The target is the archaeal thiamine biosynthesis protein ThiS.

Target sequence: MRVVLTGAGLDTEIEIDAGSSIHDILVKANIHPSTVIVSYDEKILPHNTSIDDDLTLALIIVSSGG

Starting nanobody, numbered sequentially along the chain: EVQLQESGGGLVQAGGSLRLSCAASGSISSFALNGWYRQAPGKQREVVAVIDKDGETYYVDSVKGRFTISRDNAKNTVYLQMNSLKPEDTAVYYCNVSLSGGIDDHEWGKGTLVTVSS

A model of the two together, with the target as the first chain:
Amino acid sequence: MRVVLTGAGLDTEIEIDAGSSIHDILVKANIHPSTVIVSYDEKILPHNTSIDDDLTLALIIVSSGG
Amino acid sequence: EVQLQESGGGLVQAGGSLRLSCAASGSISSFALNGWYRQAPGKQREVVAVIDKDGETYYVDSVKGRFTISRDNAKNTVYLQMNSLKPEDTAVYYCNVSLSGGIDDHEWGKGTLVTVSS
């Protein structure tokens, strides 16, 4: 499946297997999962969310508070 | 079904503080993600801060160092402590929870208005 990553200075597309997690998508795109959160349809998706269809994800740069 | 109710909004002068609460009808410790969002007049709703299942917190750049998200599992409540408030923080603040790993597994609160006067 094809996943478009936008935001955080990115406008790129990756191909990945259906059922992959947000974490897997970020790793494949060479993005450290700790540096971004991922938005879809105005909602932040947990990094363990499984993606089964082509879609566009918006990346938001964040700081850890912790 | 999980129900969310925000409280703690109001009118405050710039430089002031408010603490928002989001009470959940279910156990918040089981949610994959809890978050605070805001929508200013004429703008799209945007994320402010999130806290994950492990207690790790993440903030957008515009609120880092001023806002703190926290969670009290015993009270099933998520908080947003807002300090050093600015007029641009004026918005309706919403809480949202992600229940599991599904794209559609989210619940929204009804929102609470925060107005910051200069």
């Amino acid at each position: 499946m094809r996943v478009v990553l936008t935001g955080a200075g990115l406008d790129t597309e990756i191909e990945i297997d259906a059922g992959s997690s947000i974490h897997d998508i970020l790793v494949k795109a060479n993005i450290h999962p700790s540096t971004v959160i991922v938005s879809y349809d105005e909602k932040i998706l947990p990094h363990n969310t499984s993606i089964d269809d082509d879609l566009t994800l918006a990346l938001i740069i964040v700081s850890s508070g912790g | 079904e999980v129900q969310l109710q925000e409280s703690g909004g109001g009118l405050v002068q710039a430089g002031g503080s408010l603490r928002l609460s989001c009470a959940a009808s279910g156990s918040i410790s089981s949610f994959a993600l809890n978050g605070w969002y805001r929508q200013a007049p004429g703008k799209q709703r945007e994320v402010v801060a999130v806290i994950d299942k492990d207690g790790e917190t993440y903030y957008v750049d515009s609120v880092k160092g001023r806002f703190t998200i926290s969670r009290d599992n015993a009270k099933n409540t998520v908080y947003l402590q807002m300090n050093s408030l600015k007029p641009e923080d004026t918005a309706v603040y919403y809480c949202n929870v992600s229940l599991s790993g599904g794209i559609d597994d989210h619940e929204w609160g009804k929102g609470t208005l925060v107005t910051v006067s200069s």

All structures and changes in binding described here are computed predictions, not measurements.

## Step 1: A32I

Problem: Binder A32, in CDR1, rests against target P46. Is predicted binding worse or better with A32I?

Solution: Neither; it is essentially unchanged. Isoleucine meets the same proline and finds no other partner, so extra hydrocarbon alone seems to offer little here. The starting sequence remains the best design so far.

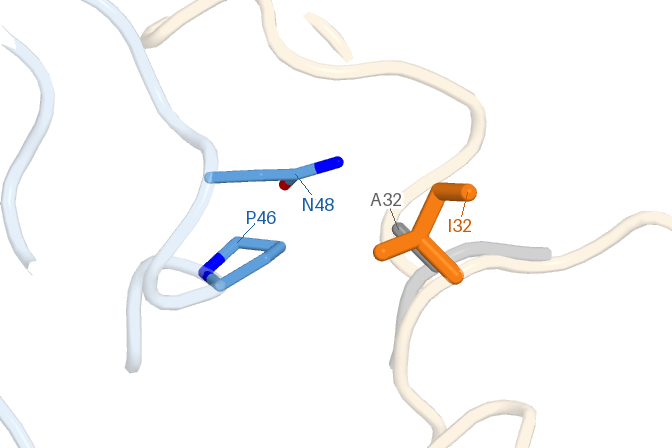
A32I near target P46 and N48, with the old side chain gray, the new one orange and target residues blue. These views use one predicted model apiece and draw its polar contacts as dashes; the text counts only contacts that most of the models share.

## Step 2: A32E+Y59W+G102E

Problem: Binder A32 touches target P46, and G102 in CDR3 grazes target T49. In CDR2, Y59 lies against target G65 and shares a backbone hydrogen bond with target S63. Is A32E+Y59W+G102E predicted to be a stronger binder?

Solution: Yes, stronger, and all three substitutions are carried forward. E32 keeps the proline contact and adds a hydrogen bond to target N48. W59 retains the backbone bond and spreads its larger ring over target S63, S64 and G65, while E102 still only grazes T49. Binder V50, K64 and I103 lose contact with target I37, S63 and I51, respectively. The new hydrogen bond and broader ring plausibly outweigh these losses, but their shares cannot be separated.

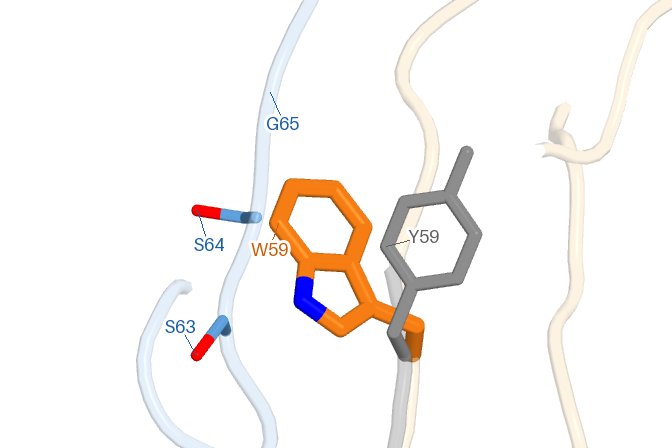
Y59W beside target S63, S64 and G65.

## Step 3: H106W

Problem: Binder H106, in CDR3, leans on target K43. Would you class H106W as affinity-enhancing, affinity-reducing or neutral in the prediction?

Solution: Neutral, so histidine stays. Tryptophan also touches K43 and reaches nothing further. Either ring can presumably lie along the lysine's hydrocarbon stem.

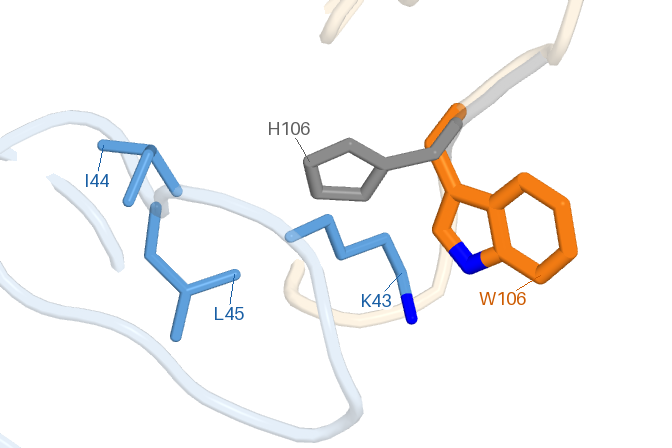
H106W near target K43, I44 and L45.

## Step 4: Y58E

Problem: Binder Y58, in CDR2, contacts target I37, V62 and S64. Suppose a colleague asks you to check Y58E: is it a better predicted binder than the best design so far?

Solution: No, a poorer one, and it is dropped. Glutamate touches the same residues, so the contacts alone do not explain the decline. A carboxylate may be costly to strip of water beside the nonpolar I37 and V62.

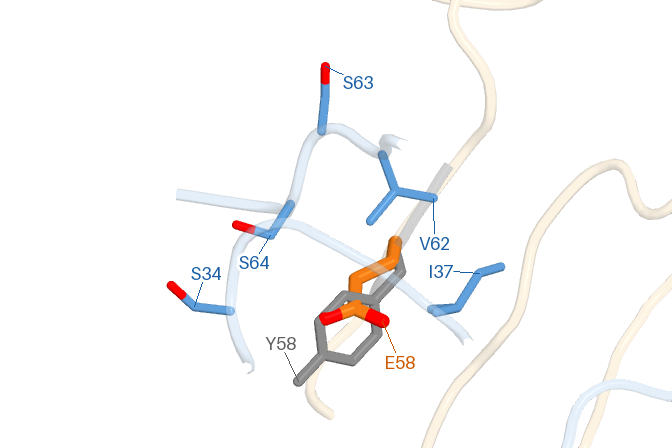
Y58E among target S34, I37, V62, S63 and S64.

## Step 5: E32I+T57P+W59Y

Problem: Binder E32 touches target P46 and hydrogen bonds to N48, binder T57 makes a backbone bond with target G65, and binder W59 covers target S63 to G65. Compare E32I+T57P+W59Y with the best design so far: which is expected to bind more tightly?

Solution: The best design so far, which stays in place. I32 cannot make the N48 bond, and Y59 keeps only its backbone bond to S63. P57 preserves the G65 bond and nestles against that glycine. Elsewhere, binder E56 and K64 gain contacts with target S64 and S63, while a salt bridge from binder R45 to target E42 disappears. The losses at positions 32 and 59 are likely contributors, though neither is isolated.

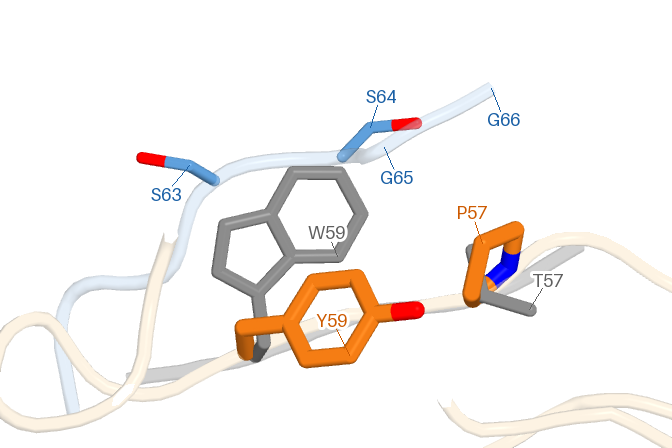
W59Y and T57P along target S63 to G66.

## Step 6: N34T+Y58K

Problem: Binder N34, in CDR1, makes no lasting contact with the target, while Y58 lies against target I37, V62 and S64. Is N34T+Y58K predicted to strengthen or weaken binding?

Solution: To strengthen it, and both substitutions are kept. K58 holds the tyrosine's partners, adds target S34 and hydrogen bonds to the backbone of target P33. Lysine seems well suited, with a hydrocarbon stem for the nonpolar residues and an amino tip for a backbone carbonyl. T34 also stays clear of the target, but it could contribute indirectly.

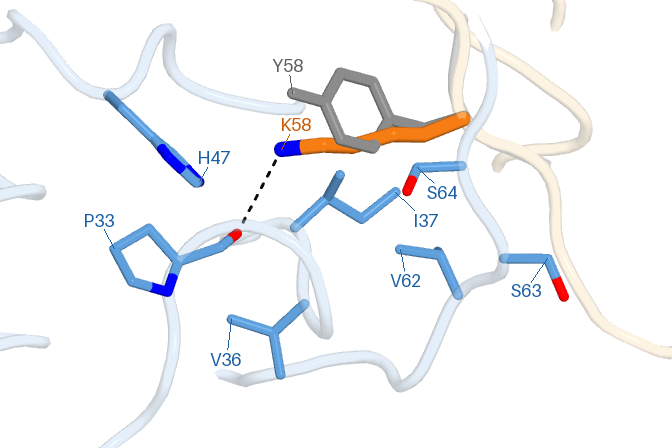
Y58K with target P33, I37, V62 and S64 among its neighbors.

## Step 7: L33D+S100W

Problem: Binder L33, in CDR1, sits against target I44 and P46, and S100 in CDR3 just brushes P46. Is predicted binding worse or better with L33D+S100W?

Solution: Much worse, and the pair is discarded. D33 touches P46 but loses I44, W100 finds no stable partner, and binder I103 slips off target T49. Putting a short, charged side chain on a hydrophobic patch is a likely cause, although the bulky tryptophan may also matter.

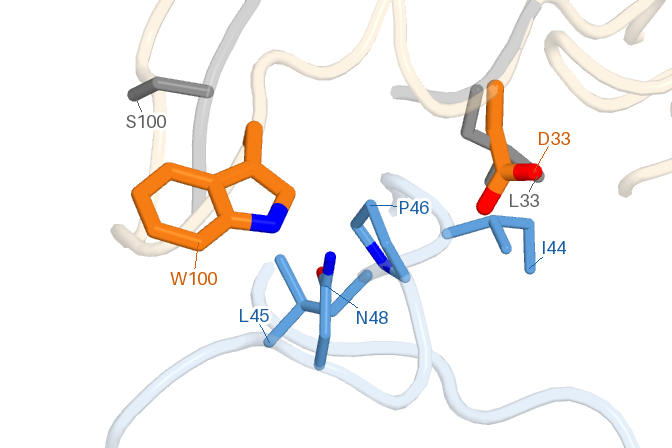
L33D and S100W near target I44, L45, P46 and N48.

## Step 8: L33A+T57K+H106Y

Problem: Binder L33 spans target I44 and P46, T57 hydrogen bonds to the backbone of target G65, and H106 touches target K43. Is L33A+T57K+H106Y expected to be a stronger binder?

Solution: No, a far weaker one, so none is kept. A33 falls short of I44. K57 keeps the backbone pairing with G65 but loses threonine's additional hydrogen bond, and Y106 still meets K43. Binder I103 again leaves target T49. The repeated loss of I44 casts suspicion on position 33, without clearing the other substitutions.

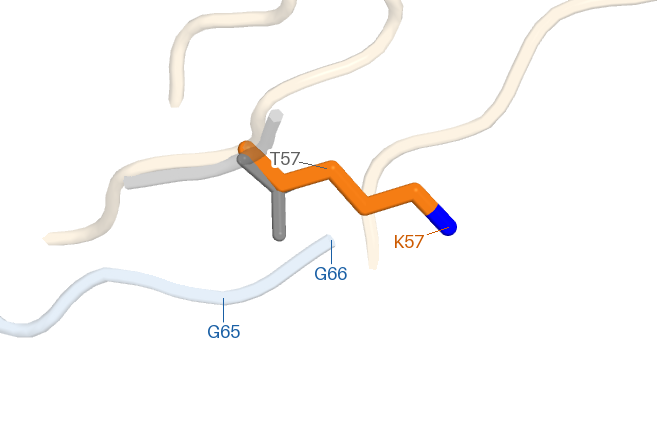
T57K beside target G65 and G66.

## Step 9: S100T

Problem: Binder S100 has only a glancing contact with target P46. Is S100T computed to be affinity-enhancing, affinity-reducing or neutral?

Solution: Neutral, and serine remains. T100 makes no persistent contact. Binder G101 trades its backbone bond with target S50 for one to T49, binder I103 loses T49, and the bridge from binder R45 to target E42 goes. The interface apparently tolerates this reshuffling.

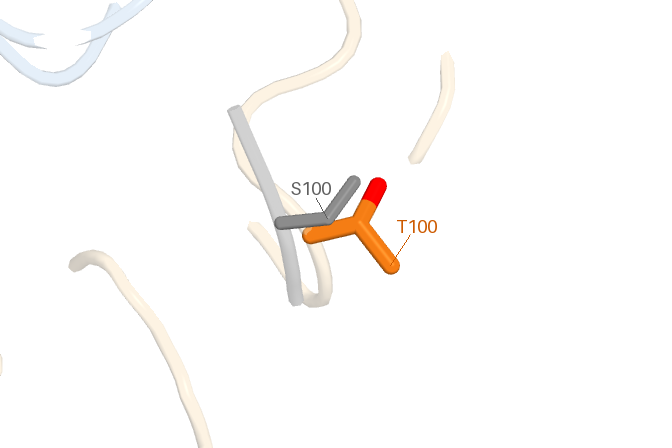
S100T, with no target residue close enough to be drawn.

## Step 10: L33I

Problem: Binder L33 contacts target I44 and P46, and isoleucine is its isomer. If you are asked for a second opinion, is L33I a better predicted binder than the best design so far?

Solution: No, a poorer one, so leucine stays. I33 keeps P46 but loses I44, and this time no other substitution clouds the result. Isoleucine branches closer to the backbone, which suggests that the site needs leucine's shape as well as its hydrophobicity.

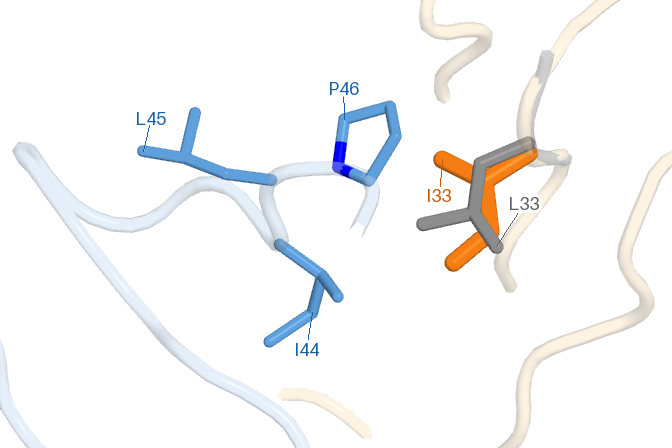
L33I facing target I44, L45 and P46.

## Step 11: E102V

Problem: Binder E102 skims target T49. Which is modelled to bind more tightly, E102V or the best design so far?

Solution: Neither; they look equivalent, and glutamate is retained. Valine skims T49 too, and the bridge from binder R45 to target E42 lapses without evident cost. The charge at 102 thus seems dispensable, which hints that G102E was not the main source of the gain in step 2.

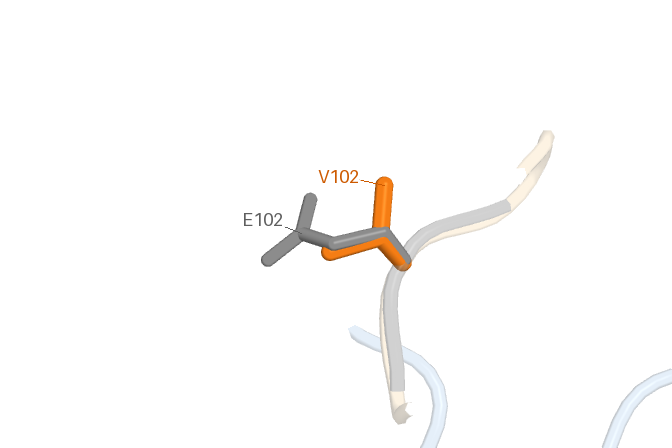
E102V, with no target residue near enough to be shown.

## Step 12: S100N

Problem: Binder S100 sits at the fringe of target P46. Is S100N predicted to strengthen or weaken binding?

Solution: Neither; predicted binding stays about the same, and serine is kept. N100 does not engage the target. Binder K58 loses its bond to target P33 and binder I103 its contact with target T49, so neither interaction appears essential. Position 100 seems indifferent among these small polar residues.

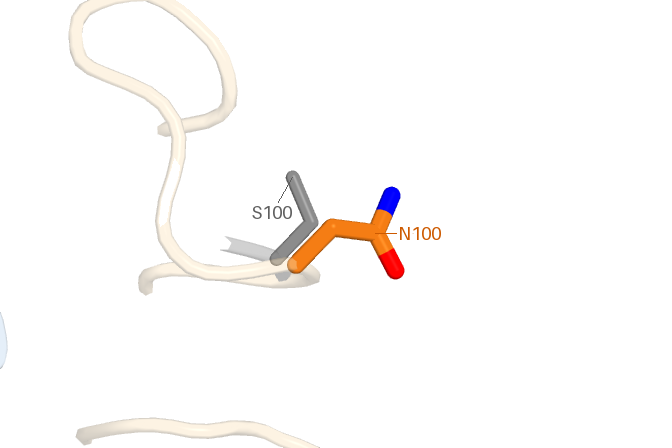
S100N, shown without target residues because none lies close enough.

## Step 13: L33T+K58R

Problem: Binder L33 rests on target I44 and P46. Binder K58 bonds to the backbone of target P33 and touches S34, I37, V62 and S64. Is predicted binding worse or better with L33T+K58R?

Solution: Far worse, and both are rejected. T33 loses I44 and hardly reaches P46. R58 retains I37, V62 and S64 but gives up P33 and S34, so positive charge alone does not reproduce lysine's contacts. Given step 10, losing leucine probably explains at least part of the drop.

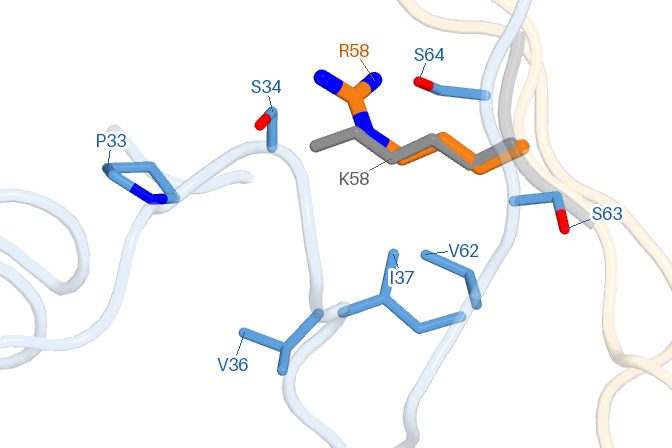
K58R near target P33, S34, I37, V62 and S64.

## Step 14: W59L+I103L

Problem: Binder W59 covers target S63 to G65, while I103 in CDR3 fits against target Y40, L45 and T49. Does the prediction make W59L+I103L a stronger binder?

Solution: No, a weaker one, and it is set aside. L59 keeps the S63 backbone bond but otherwise touches only G65, and L103 loses T49. Binder K58 also lets go of target P33, S34 and S64, while binder K64 gains target S63. Tryptophan may help seat this stretch of CDR2, though I103L could share the responsibility.

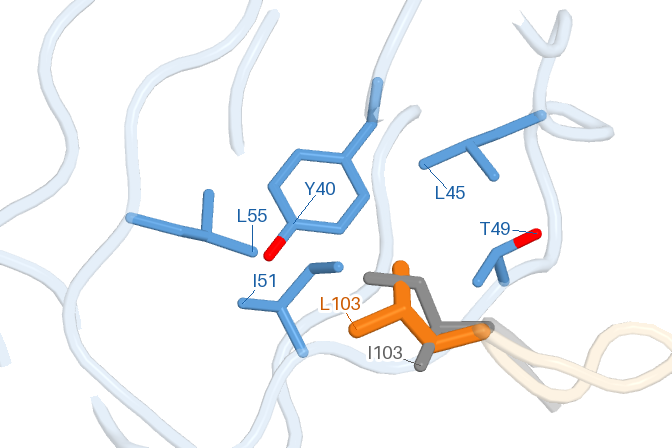
I103L among target Y40, L45, T49, I51 and L55.

## Step 15: T57P+K58Y+W59Y

Problem: Binder T57 hydrogen bonds to target G65, K58 reaches from target V62 and S64 across I37 to P33 and S34, and W59 lies along target S63 to G65. Would you expect T57P+K58Y+W59Y to be affinity-enhancing, affinity-reducing or neutral?

Solution: Affinity-reducing in the prediction, so it is not adopted. P57 touches G65 and keeps the backbone pairing but lacks threonine's extra bond. Y58 contacts only V62 and S64, and Y59 retains just its backbone bond, with binder K64 again meeting target S63. The backbone pairing survives, so thinner side-chain contact is the likely cost.

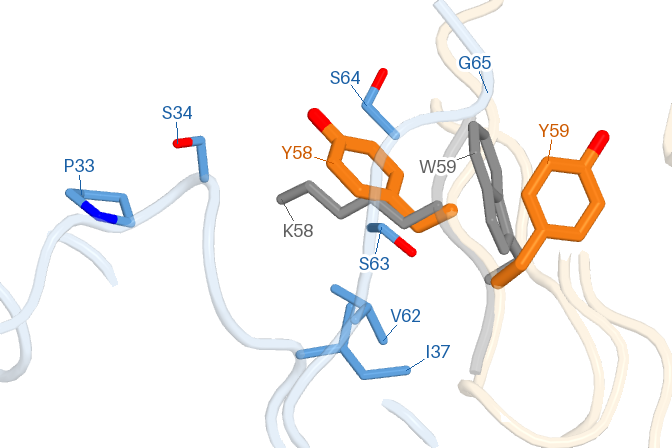
K58Y and W59Y near target P33, S34, I37 and V62 to G65.

## Step 16: G101T

Problem: Binder G101, in CDR3, shares a backbone hydrogen bond with target S50. Your supervisor wants G101T checked: is it a better predicted binder than the best design so far?

Solution: Yes, it is the better one, and it is carried forward. T101 preserves the S50 bond and adds contact with target N48. The gain belongs to this single substitution, probably because a compact side chain fills space that glycine leaves empty. Threonine may also make the loop less floppy.

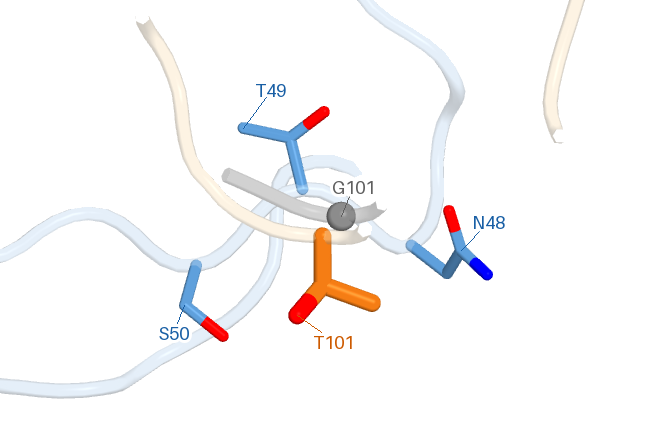
G101T beside target N48, T49 and S50.

## Step 17: I103D

Problem: Binder I103 nestles among target Y40, L45 and T49. Compare I103D with the best design so far: which is predicted to bind more tightly?

Solution: The best design so far, by a wide margin, so isoleucine stays. D103 touches only L45. Aspartate likely pays twice, giving up nonpolar contact and bringing a charge into a largely hydrophobic site.

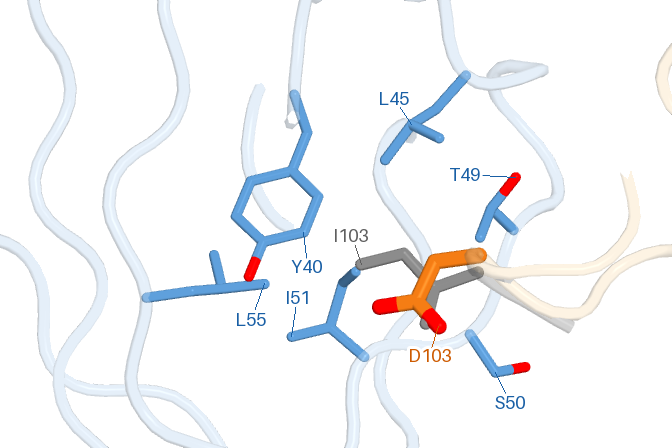
I103D near target Y40, L45, T49, S50, I51 and L55.

## Step 18: K58N+W59Y

Problem: Binder K58 bonds to target P33 and contacts S34, I37, V62 and S64, while binder W59 spans target S63 to G65. Is K58N+W59Y predicted to strengthen or weaken binding?

Solution: To weaken it, and the pair is dropped. The shorter N58 reaches only I37 and V62, and Y59 keeps its backbone bond but lies against G65 alone. Added hydrogen bonds from binder T57 and K64 to target G65 and S63 apparently fail to make up for the reduced coverage.

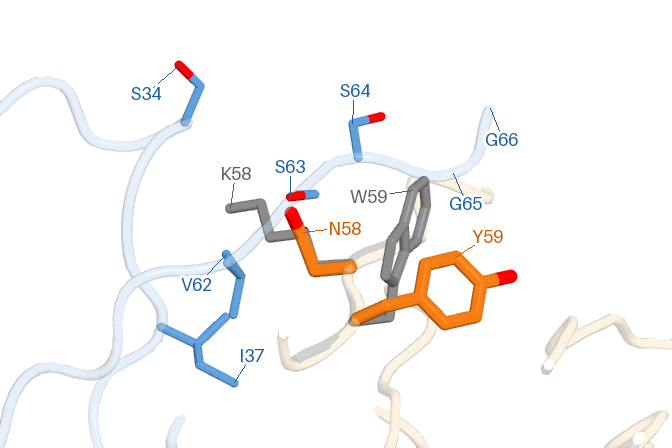
K58N and W59Y near target S34, I37 and V62 to G66.

## Step 19: S98E+T101L+I103M

Problem: In CDR3, binder S98 touches target P46, T101 engages target N48 and S50, and I103 contacts target Y40, L45 and T49. Is predicted binding worse or better with S98E+T101L+I103M?

Solution: Much worse, so none is kept. E98 adds contact with target K43, and M103 exchanges T49 for I51. L101 disengages altogether, losing even the backbone bond, and binder K58 loses target P33 and S34. Leucine may be too large for position 101, but the three effects cannot be separated.

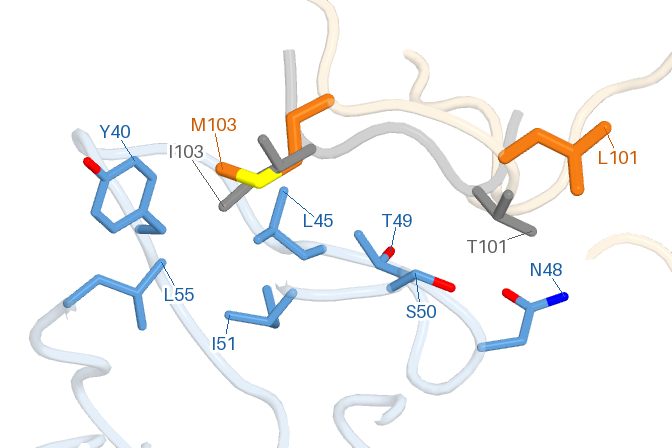
I103M and T101L near target Y40, L45, N48 to I51 and L55.

## What the predictions favor

The best design overall comes from step 16 and carries A32E+N34T+Y58K+Y59W+G101T+G102E. It is predicted to bind far better than the start, with a confidently modelled interface.

Final sequence: EVQLQESGGGLVQAGGSLRLSCAASGSISSFELTGWYRQAPGKQREVVAVIDKDGETKWVDSVKGRFTISRDNAKNTVYLQMNSLKPEDTAVYYCNVSLSTEIDDHEWGKGTLVTVSS

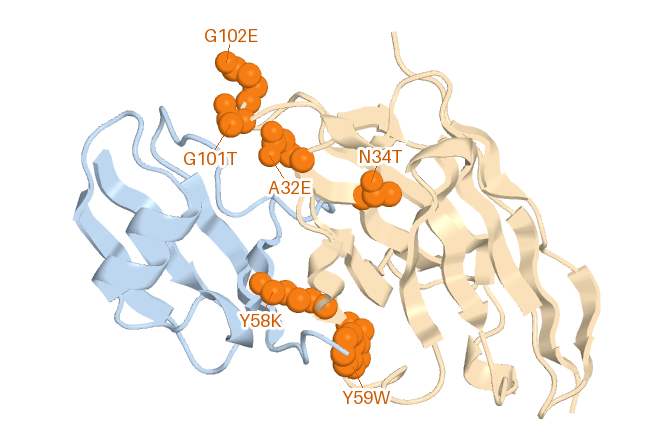
The final complex, with the target pale blue, the binder pale orange and side chains that differ from the start as orange spheres.

The predictions favor a close hydrophobic fit around target I44, L45 and P46. Leucine at binder position 33 covers I44 and P46, and isoleucine at 103 meets Y40, L45 and T49. Binder Y37, V47 and V50 also surround I44, while H106 and W108 rest on target K43. Of these supporting residues only H106 is varied, and it tolerates a larger ring.

Along the target's tail, the favored arrangement is backbone pairing from binder positions 57 and 59, with threonine at 57 and a broad tryptophan ring at 59. Between them, a long lysine at 58 crosses target I37 to reach P33. Around target N48, the models favor a compact threonine at 101 and a hydrogen-bonding glutamate at 32. Support for E32, K58 and W59 comes from combined substitutions, so it is less direct than for L33, T101 and I103.

Positions 100 and 102 offer some freedom, accepting small polar residues and valine, respectively. The predictions argue against replacing L33, even with its isomer, and against acidic side chains at 58 or 103. More tentatively, they discourage a smaller residue at 59 or a bulky one at 101.